Side-chain recognition between an antibody Fv and a PTS transporter subunit

The target is the PTS lactose/cellobiose transporter subunit IIA from Bacillales: MEPDLTRFMPLITESAQVKNCAYEALSCAKKSDVEGYNEKIVEARKFLIKAHRAQTSLLSLNARTENVPIDIYLIHAMDHVSNAQMVFELTKELAELHLNKKGI

The starting binder is an antibody Fv with heavy (HC) and light (LC) variable domains: VH: QVQLVQSGAEVKKPGASVKVSCKASGYTFTTLAIHWVRQAPGQGLEWMGRIVPLYGDIKYAPRLQDRVTMTRDTSTSTVYMELSSLRSEDTAVYYCARDDDFGLSDEIYWGQGTTVTVSS VL: DVVMTQSPLSLPVTLGQPASISCKSSQSLLNDLGFTMLNWFQQRPGQSPRRLIYEVSKRVSGVPDRFSGSGSGTDFTLKISRVEAEDVGVYYCMQDLDDIWTFGQGTRLEIK

The site lies on the target's helices and mixes charged with nonpolar surface. The basic residues Arg45, Lys46, Lys50 and Arg53 face acidic side chains of the starting Fv, while Leu48 and Ile49 meet its LC CDR1. HC CDR2 lies against Arg7 and the stretch from Ala54 to Arg64. Binder residues are marked HC or LC, unmarked residues belong to the target, and numbering runs sequentially along each chain, not by an antibody scheme. All structures and binding effects here are computed predictions, not experimental findings.

The starting Fv is the initial baseline, and any design that improves on the baseline replaces it. LC Leu33Gln is predicted to render the binder less potent at binding the target. The leucine, in CDR1, rests against Leu48, Ile49, His52 and Gln85. The variant cannot be placed reliably, so its contacts are unknown, but a polar amide is plausibly a poor substitute for hydrocarbon beside two aliphatic side chains. Leucine stays.

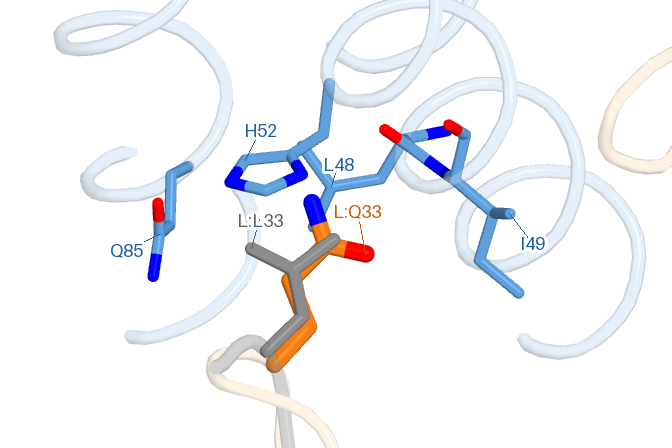
LC Leu33Gln is laid onto the earlier design's pose, with the old side chain in gray, the new one in orange, and target Leu48, Ile49, His52 and Gln85 in blue. Dashes in these pictures mark polar contacts in a single prediction; the discussion ignores those that don't recur across predictions.

For the binder carrying HC Asp57Leu, LC Glu55Asn and LC Lys58Asp, the computed association is disfavored relative to the baseline. All three positions lie in CDR2 loops. HC Asp57 hydrogen-bonds to Ser57 and forms a salt bridge with Arg64, LC Glu55 pairs with Arg45, and LC Lys58 grazes Val42. No dependable structure emerges for the variant. Removing carboxylates that face arginines is a likely cost, although the effects cannot be separated, and none of the mutations is kept.

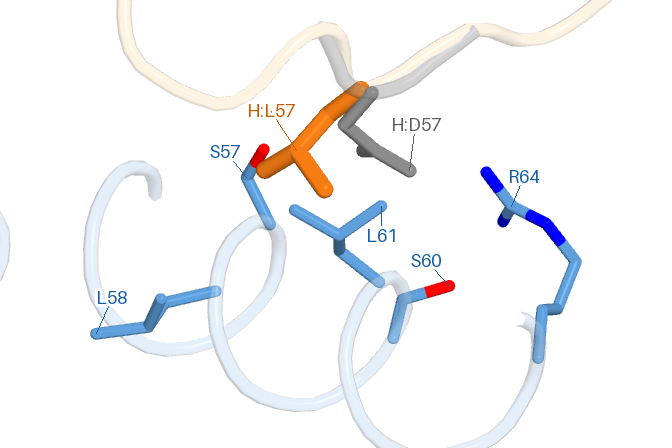
HC Asp57Leu is overlaid on the earlier pose near target Ser57, Ser60 and Arg64.

For the LC Glu55Val variant, the predicted strength of binding shrinks. The baseline glutamate forms a salt bridge with Arg45, which a short, uncharged valine cannot supply. The variant's placement is uncertain, but the result suggests that this charge pair matters in its own right. The baseline is unchanged.

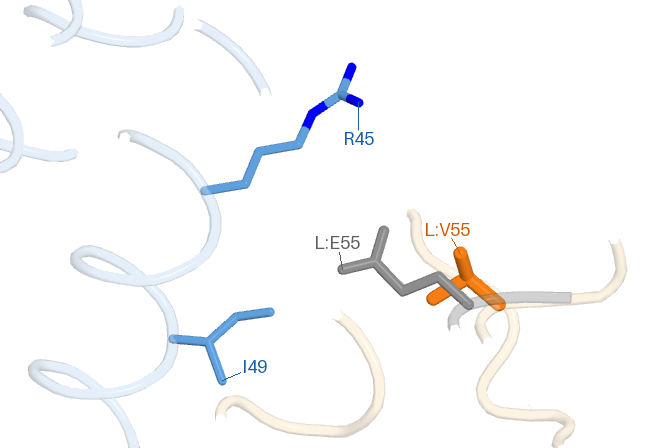
LC Glu55Val is shown with target Arg45 and Ile49.

With LC Lys58Leu in place, the binder is predicted to outperform the baseline by a wide margin. Where lysine only brushes Val42, leucine packs against it. Elsewhere, LC Phe35 gains contact with Leu48, and LC Asp99 with Arg53. A nonpolar side chain presumably suits the valine better than one ending in a charge, and removing a positive charge near Arg45 may also help. This design becomes the baseline.

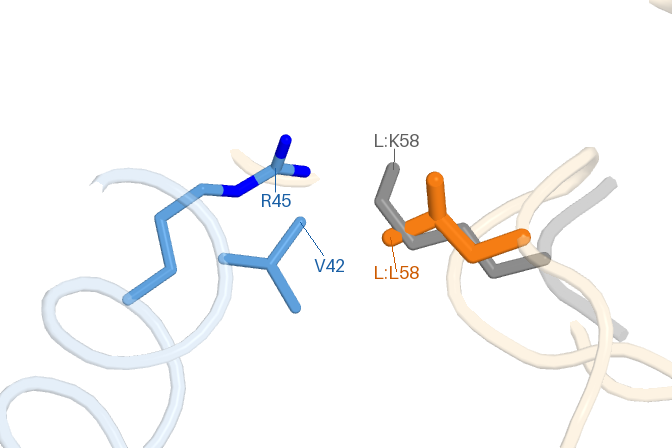
LC Lys58Leu is shown with target Val42 and Arg45.

In the variant combining HC Thr31Gly, HC Leu104Ile and LC Phe35Leu, the modelled bond with the target is far weaker than in the baseline. In the CDR1 loops, HC Thr31 lies against Pro10 and Ala54, and LC Phe35 spreads over Arg45, Leu48, Ile49 and Phe88. HC Leu104, in CDR3, scarcely reaches Lys46. The new contacts cannot be assigned with confidence. Glycine removes a side chain and leucine replaces a broad ring, so poorer packing is a reasonable inference, though no single mutation can be blamed. The set is dropped.

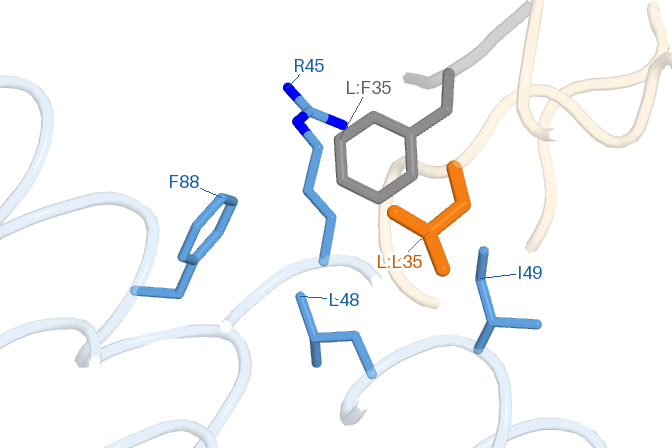
LC Phe35Leu is shown with target Arg45, Leu48, Ile49 and Phe88.

The HC Asp106Gln variant is expected to bind the target far worse than the baseline. This CDR3 aspartate forms a salt bridge with Lys46 in the starting Fv but makes only marginal contact with it in the present baseline, and the variant has no reliable bound structure. The contacts therefore do not explain so large a loss. The longer side chain may fit the loop poorly. Aspartate is retained.

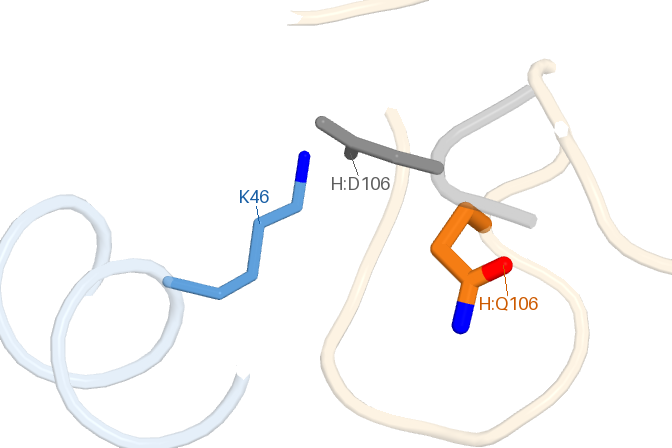
HC Asp106Gln is shown with target Lys46.

HC Tyr55Trp renders the binder less potent in the predictions. The CDR2 tyrosine hydrogen-bonds to the backbone of Arg7 and packs against Arg7, Ala54, Ser57 and Leu58. Tryptophan preserves the hydrogen bond and most of the packing but no longer lies against Arg7, and LC Asp99 loses its packing with Arg53. The larger ring system seems to match this surface less closely, so tyrosine stays.

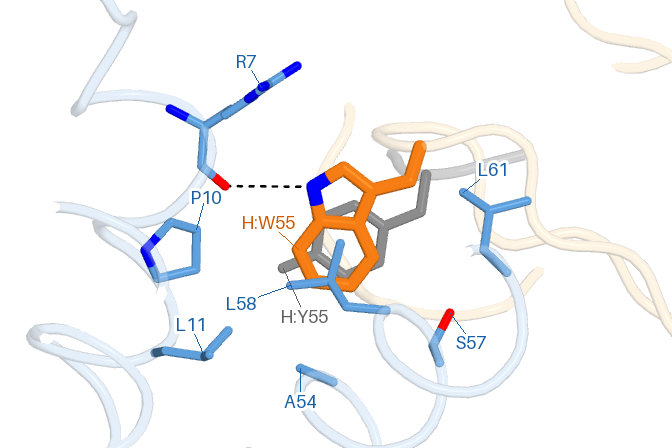
HC Tyr55Trp is shown among target residues including Arg7, Ala54, Ser57 and Leu58.

For the binder carrying HC Leu104Tyr, HC Ser105Trp and LC Tyr54Phe, the predicted association is strongly disfavored relative to the baseline. Both original HC residues skim Lys46, and neither aromatic replacement finds a lasting contact with the target. At LC position 54, in the framework, phenylalanine keeps the contact with Val42 and adds Lys46, while LC Asp99 ceases to pack against Arg53. Extra bulk may disturb HC CDR3, but the loss of the LC tyrosine hydroxyl could also contribute. The baseline stands.

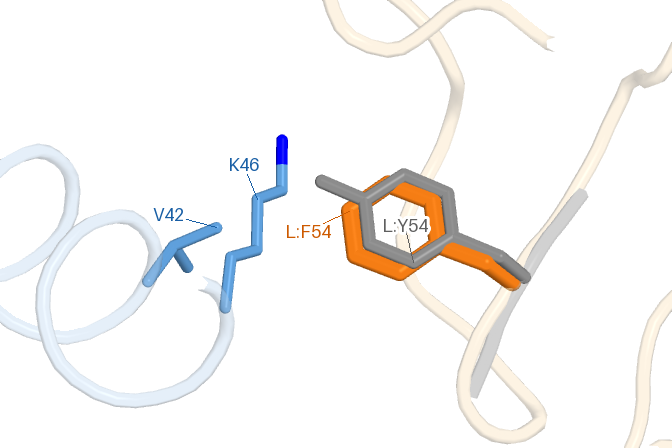
LC Tyr54Phe is shown with target Val42 and Lys46.

For the variant with HC Leu54Trp, HC Asp101Gln and LC Glu55Met, the computed strength of binding shrinks sharply. In the baseline, HC Leu54 of CDR2 lightly touches Thr6 and Pro10, HC Asp101 of CDR3 just reaches Lys50, and LC Glu55 pairs with Arg45. How the variant sits is unresolved. It withdraws two acids from a basic surface, including the glutamate whose replacement by valine is unfavorable, and the bulky tryptophan may add to the cost. These mutations are not carried forward.

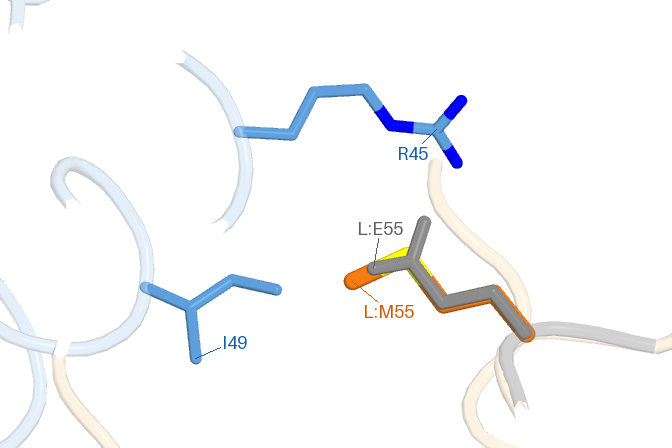
LC Glu55Met is overlaid on the earlier pose beside target Arg45 and Ile49.

With HC Phe102Ser in place, the binder is predicted to outperform the baseline. Although this CDR3 phenylalanine lies against Lys46, Ile49 and Lys50 in the starting Fv, it holds no consistent target contact in the current baseline. Serine makes only a glancing contact with Phe47, which hardly accounts for the gain. A small polar residue may simply be easier for the loop to accommodate than a ring without a partner. The serine joins the baseline.

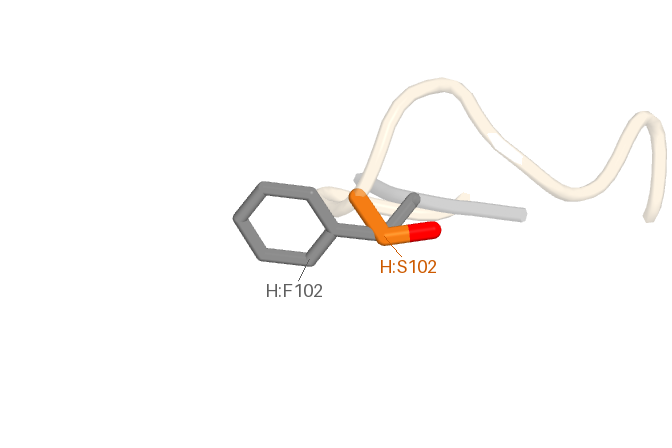
HC Phe102Ser is shown with no target residue close enough to be drawn.

In the HC Asp57Lys variant, the modelled bond with the target is much weaker than in the baseline. Aspartate lies against Ser57, hydrogen-bonds to it and pairs with Arg64. The lysine cannot be located with confidence, but it would bring a positive charge toward the arginine, plausibly turning attraction into repulsion. The loss in the earlier design containing HC Asp57Leu is also consistent with a preference for the acid, which is kept.

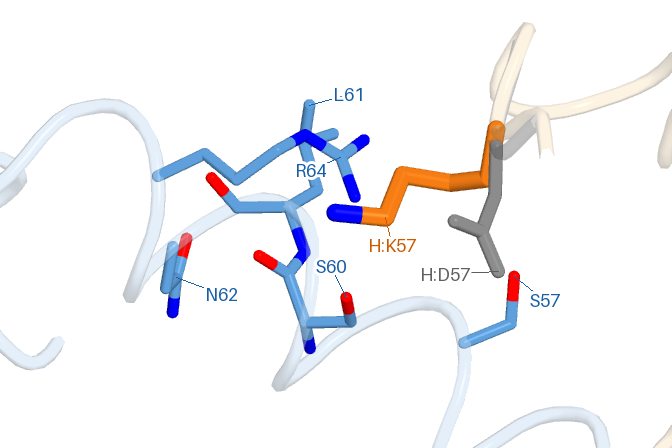
HC Asp57Lys is overlaid on the earlier pose near target Ser57, Ser60, Leu61 and Arg64.

The LC Leu33His variant is expected to bind the target worse than the baseline. Histidine packs against His52 and gains a hydrogen bond to it, but gives up the leucine's contacts with Leu48, Ile49 and Gln85. The new bond apparently does not repay the lost packing. Together with the glutamine result, this points to a nonpolar preference, and leucine remains.

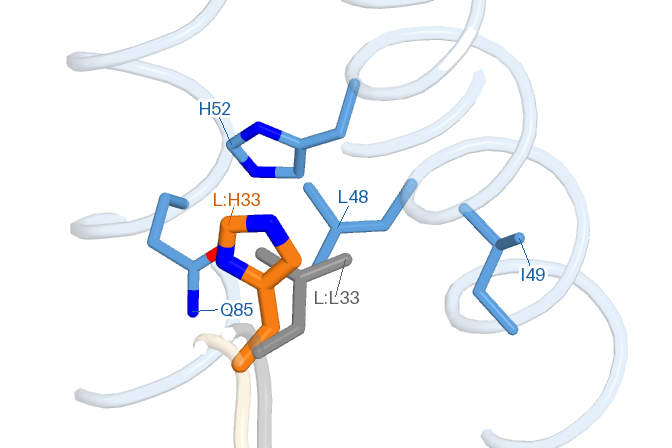
LC Leu33His is shown with target Leu48, Ile49, His52 and Gln85.

LC Phe35Tyr leaves the binder's predicted potency about where it is. Phenylalanine contacts Arg45, Leu48, Ile49 and Phe88, whereas tyrosine retains only Arg45, and LC Glu55 gains packing against that same arginine. This gain may offer some compensation, but the contacts do not fully explain why the added hydroxyl is tolerated. The baseline keeps phenylalanine.

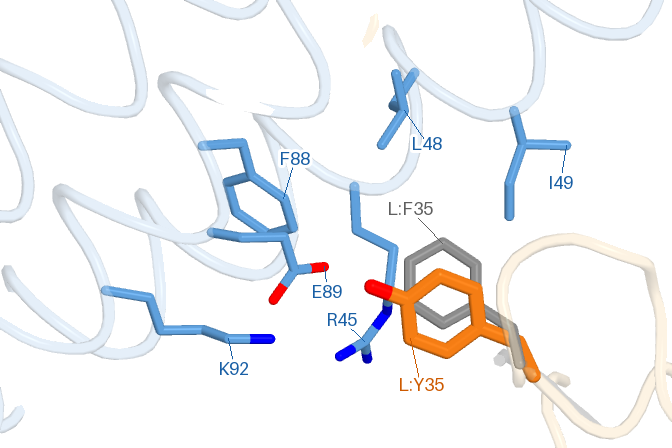
LC Phe35Tyr is shown among target residues including Arg45, Leu48, Ile49 and Phe88.

For the binder carrying HC Leu54Tyr, HC Leu104Lys and HC Asp106Asn, the computed association is favored over the baseline. HC Tyr54 turns the leucine's light touch on Thr6 and Pro10 into packing and hydrogen-bonds to the Thr6 backbone. HC Lys104 replaces a leucine that has no stable target contact, lying against Glu43 and forming a salt bridge with it, although it also nears the like charge of Lys40. HC Asn106 remains peripheral, brushing Val42 as well as Lys46. Meanwhile, Lys46 gains a salt bridge with HC Asp99 and a hydrogen bond to the backbone of HC Asp100. The added polar contacts plausibly underlie the improvement, but credit cannot be divided among the mutations. All three enter the baseline.

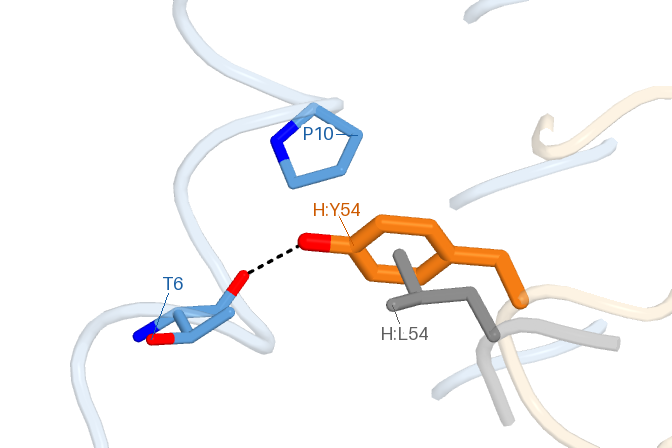
HC Leu54Tyr is shown with target Thr6 and Pro10.

For the HC Ser102Phe variant, which restores the starting residue, the predicted strength of binding falls steeply. Serine grazes Phe47 and phenylalanine grazes Lys46, so little is exchanged directly. The larger changes occur elsewhere: HC Asp57 loses a hydrogen bond to Ser60, HC Asp99 its salt bridge with Lys46, and LC Tyr54 its packing against Val42, although LC Glu55 gains packing against Arg45. The ring may alter how the loop, and with it the Fv, sits on the target. Both directions of this exchange favor serine, which stays.

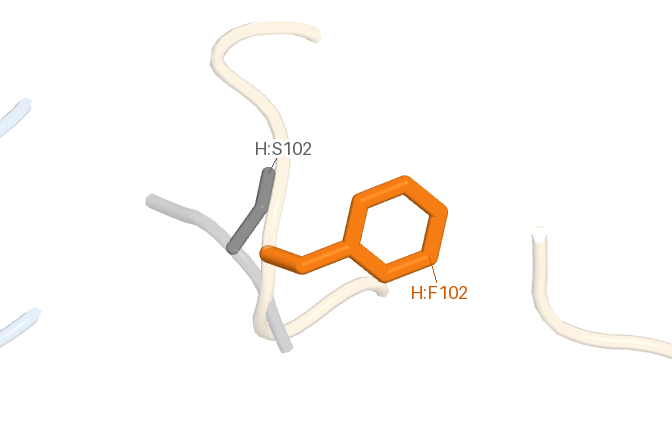
HC Ser102Phe is shown without target residues, none being near enough to draw.

With HC Val52Gln in place, the binder roughly matches the baseline in predicted binding. The CDR2 valine only just reaches Ser57, and the longer glutamine packs against it. The closer contact brings no evident benefit, perhaps because partly shielding an amide from water offsets it. Valine is retained.

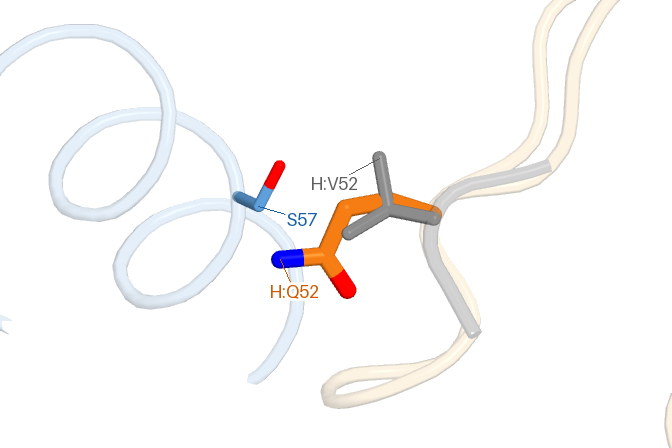
HC Val52Gln is shown with target Ser57.

The best design of the series carries LC Lys58Leu, HC Phe102Ser, HC Leu54Tyr, HC Leu104Lys and HC Asp106Asn. It is predicted to bind far better than the starting Fv, and its interface is modelled with confidence.

Its sequence is: VH: QVQLVQSGAEVKKPGASVKVSCKASGYTFTTLAIHWVRQAPGQGLEWMGRIVPYYGDIKYAPRLQDRVTMTRDTSTSTVYMELSSLRSEDTAVYYCARDDDSGKSNEIYWGQGTTVTVSS VL: DVVMTQSPLSLPVTLGQPASISCKSSQSLLNDLGFTMLNWFQQRPGQSPRRLIYEVSLRVSGVPDRFSGSGSGTDFTLKISRVEAEDVGVYYCMQDLDDIWTFGQGTRLEIK

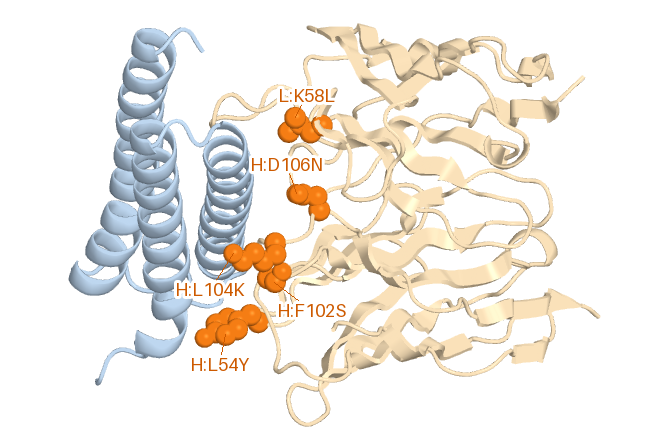
The whole final complex is shown with the target in pale blue, the binder in pale orange, and side chains that differ from the start as orange spheres.

Against this target, the predictions favor acidic side chains facing the basic stretch from Arg45 to Arg53. In the best design, LC Glu55 pairs with Arg45, HC Asp99 and HC Asp100 with Lys46, HC Asp101 with Lys50, and LC Asp96 and LC Asp99 with Arg53. Of these, only LC Glu55 is tested alone. Aspartate is also preferred at HC position 57, where it hydrogen-bonds to Ser57 and Ser60.

Beside these charges, the predictions favor well-fitted packing: leucine at LC position 33 against Leu48 and Ile49, leucine at LC position 58 against Val42, phenylalanine or tyrosine at LC position 35, and tyrosine over tryptophan at HC position 55. HC Tyr54 against Thr6 and Pro10, HC Lys104 opposite Glu43, and HC Asn106 are supported as a group. HC position 102 does better with a small serine, even though it makes little direct contact.

The changes to avoid, on these predictions, are polar residues at LC position 33, loss of the acid at LC position 55, charge reversal at HC position 57, and added bulk in HC CDR3, notably phenylalanine at HC position 102 or glutamine at HC position 106.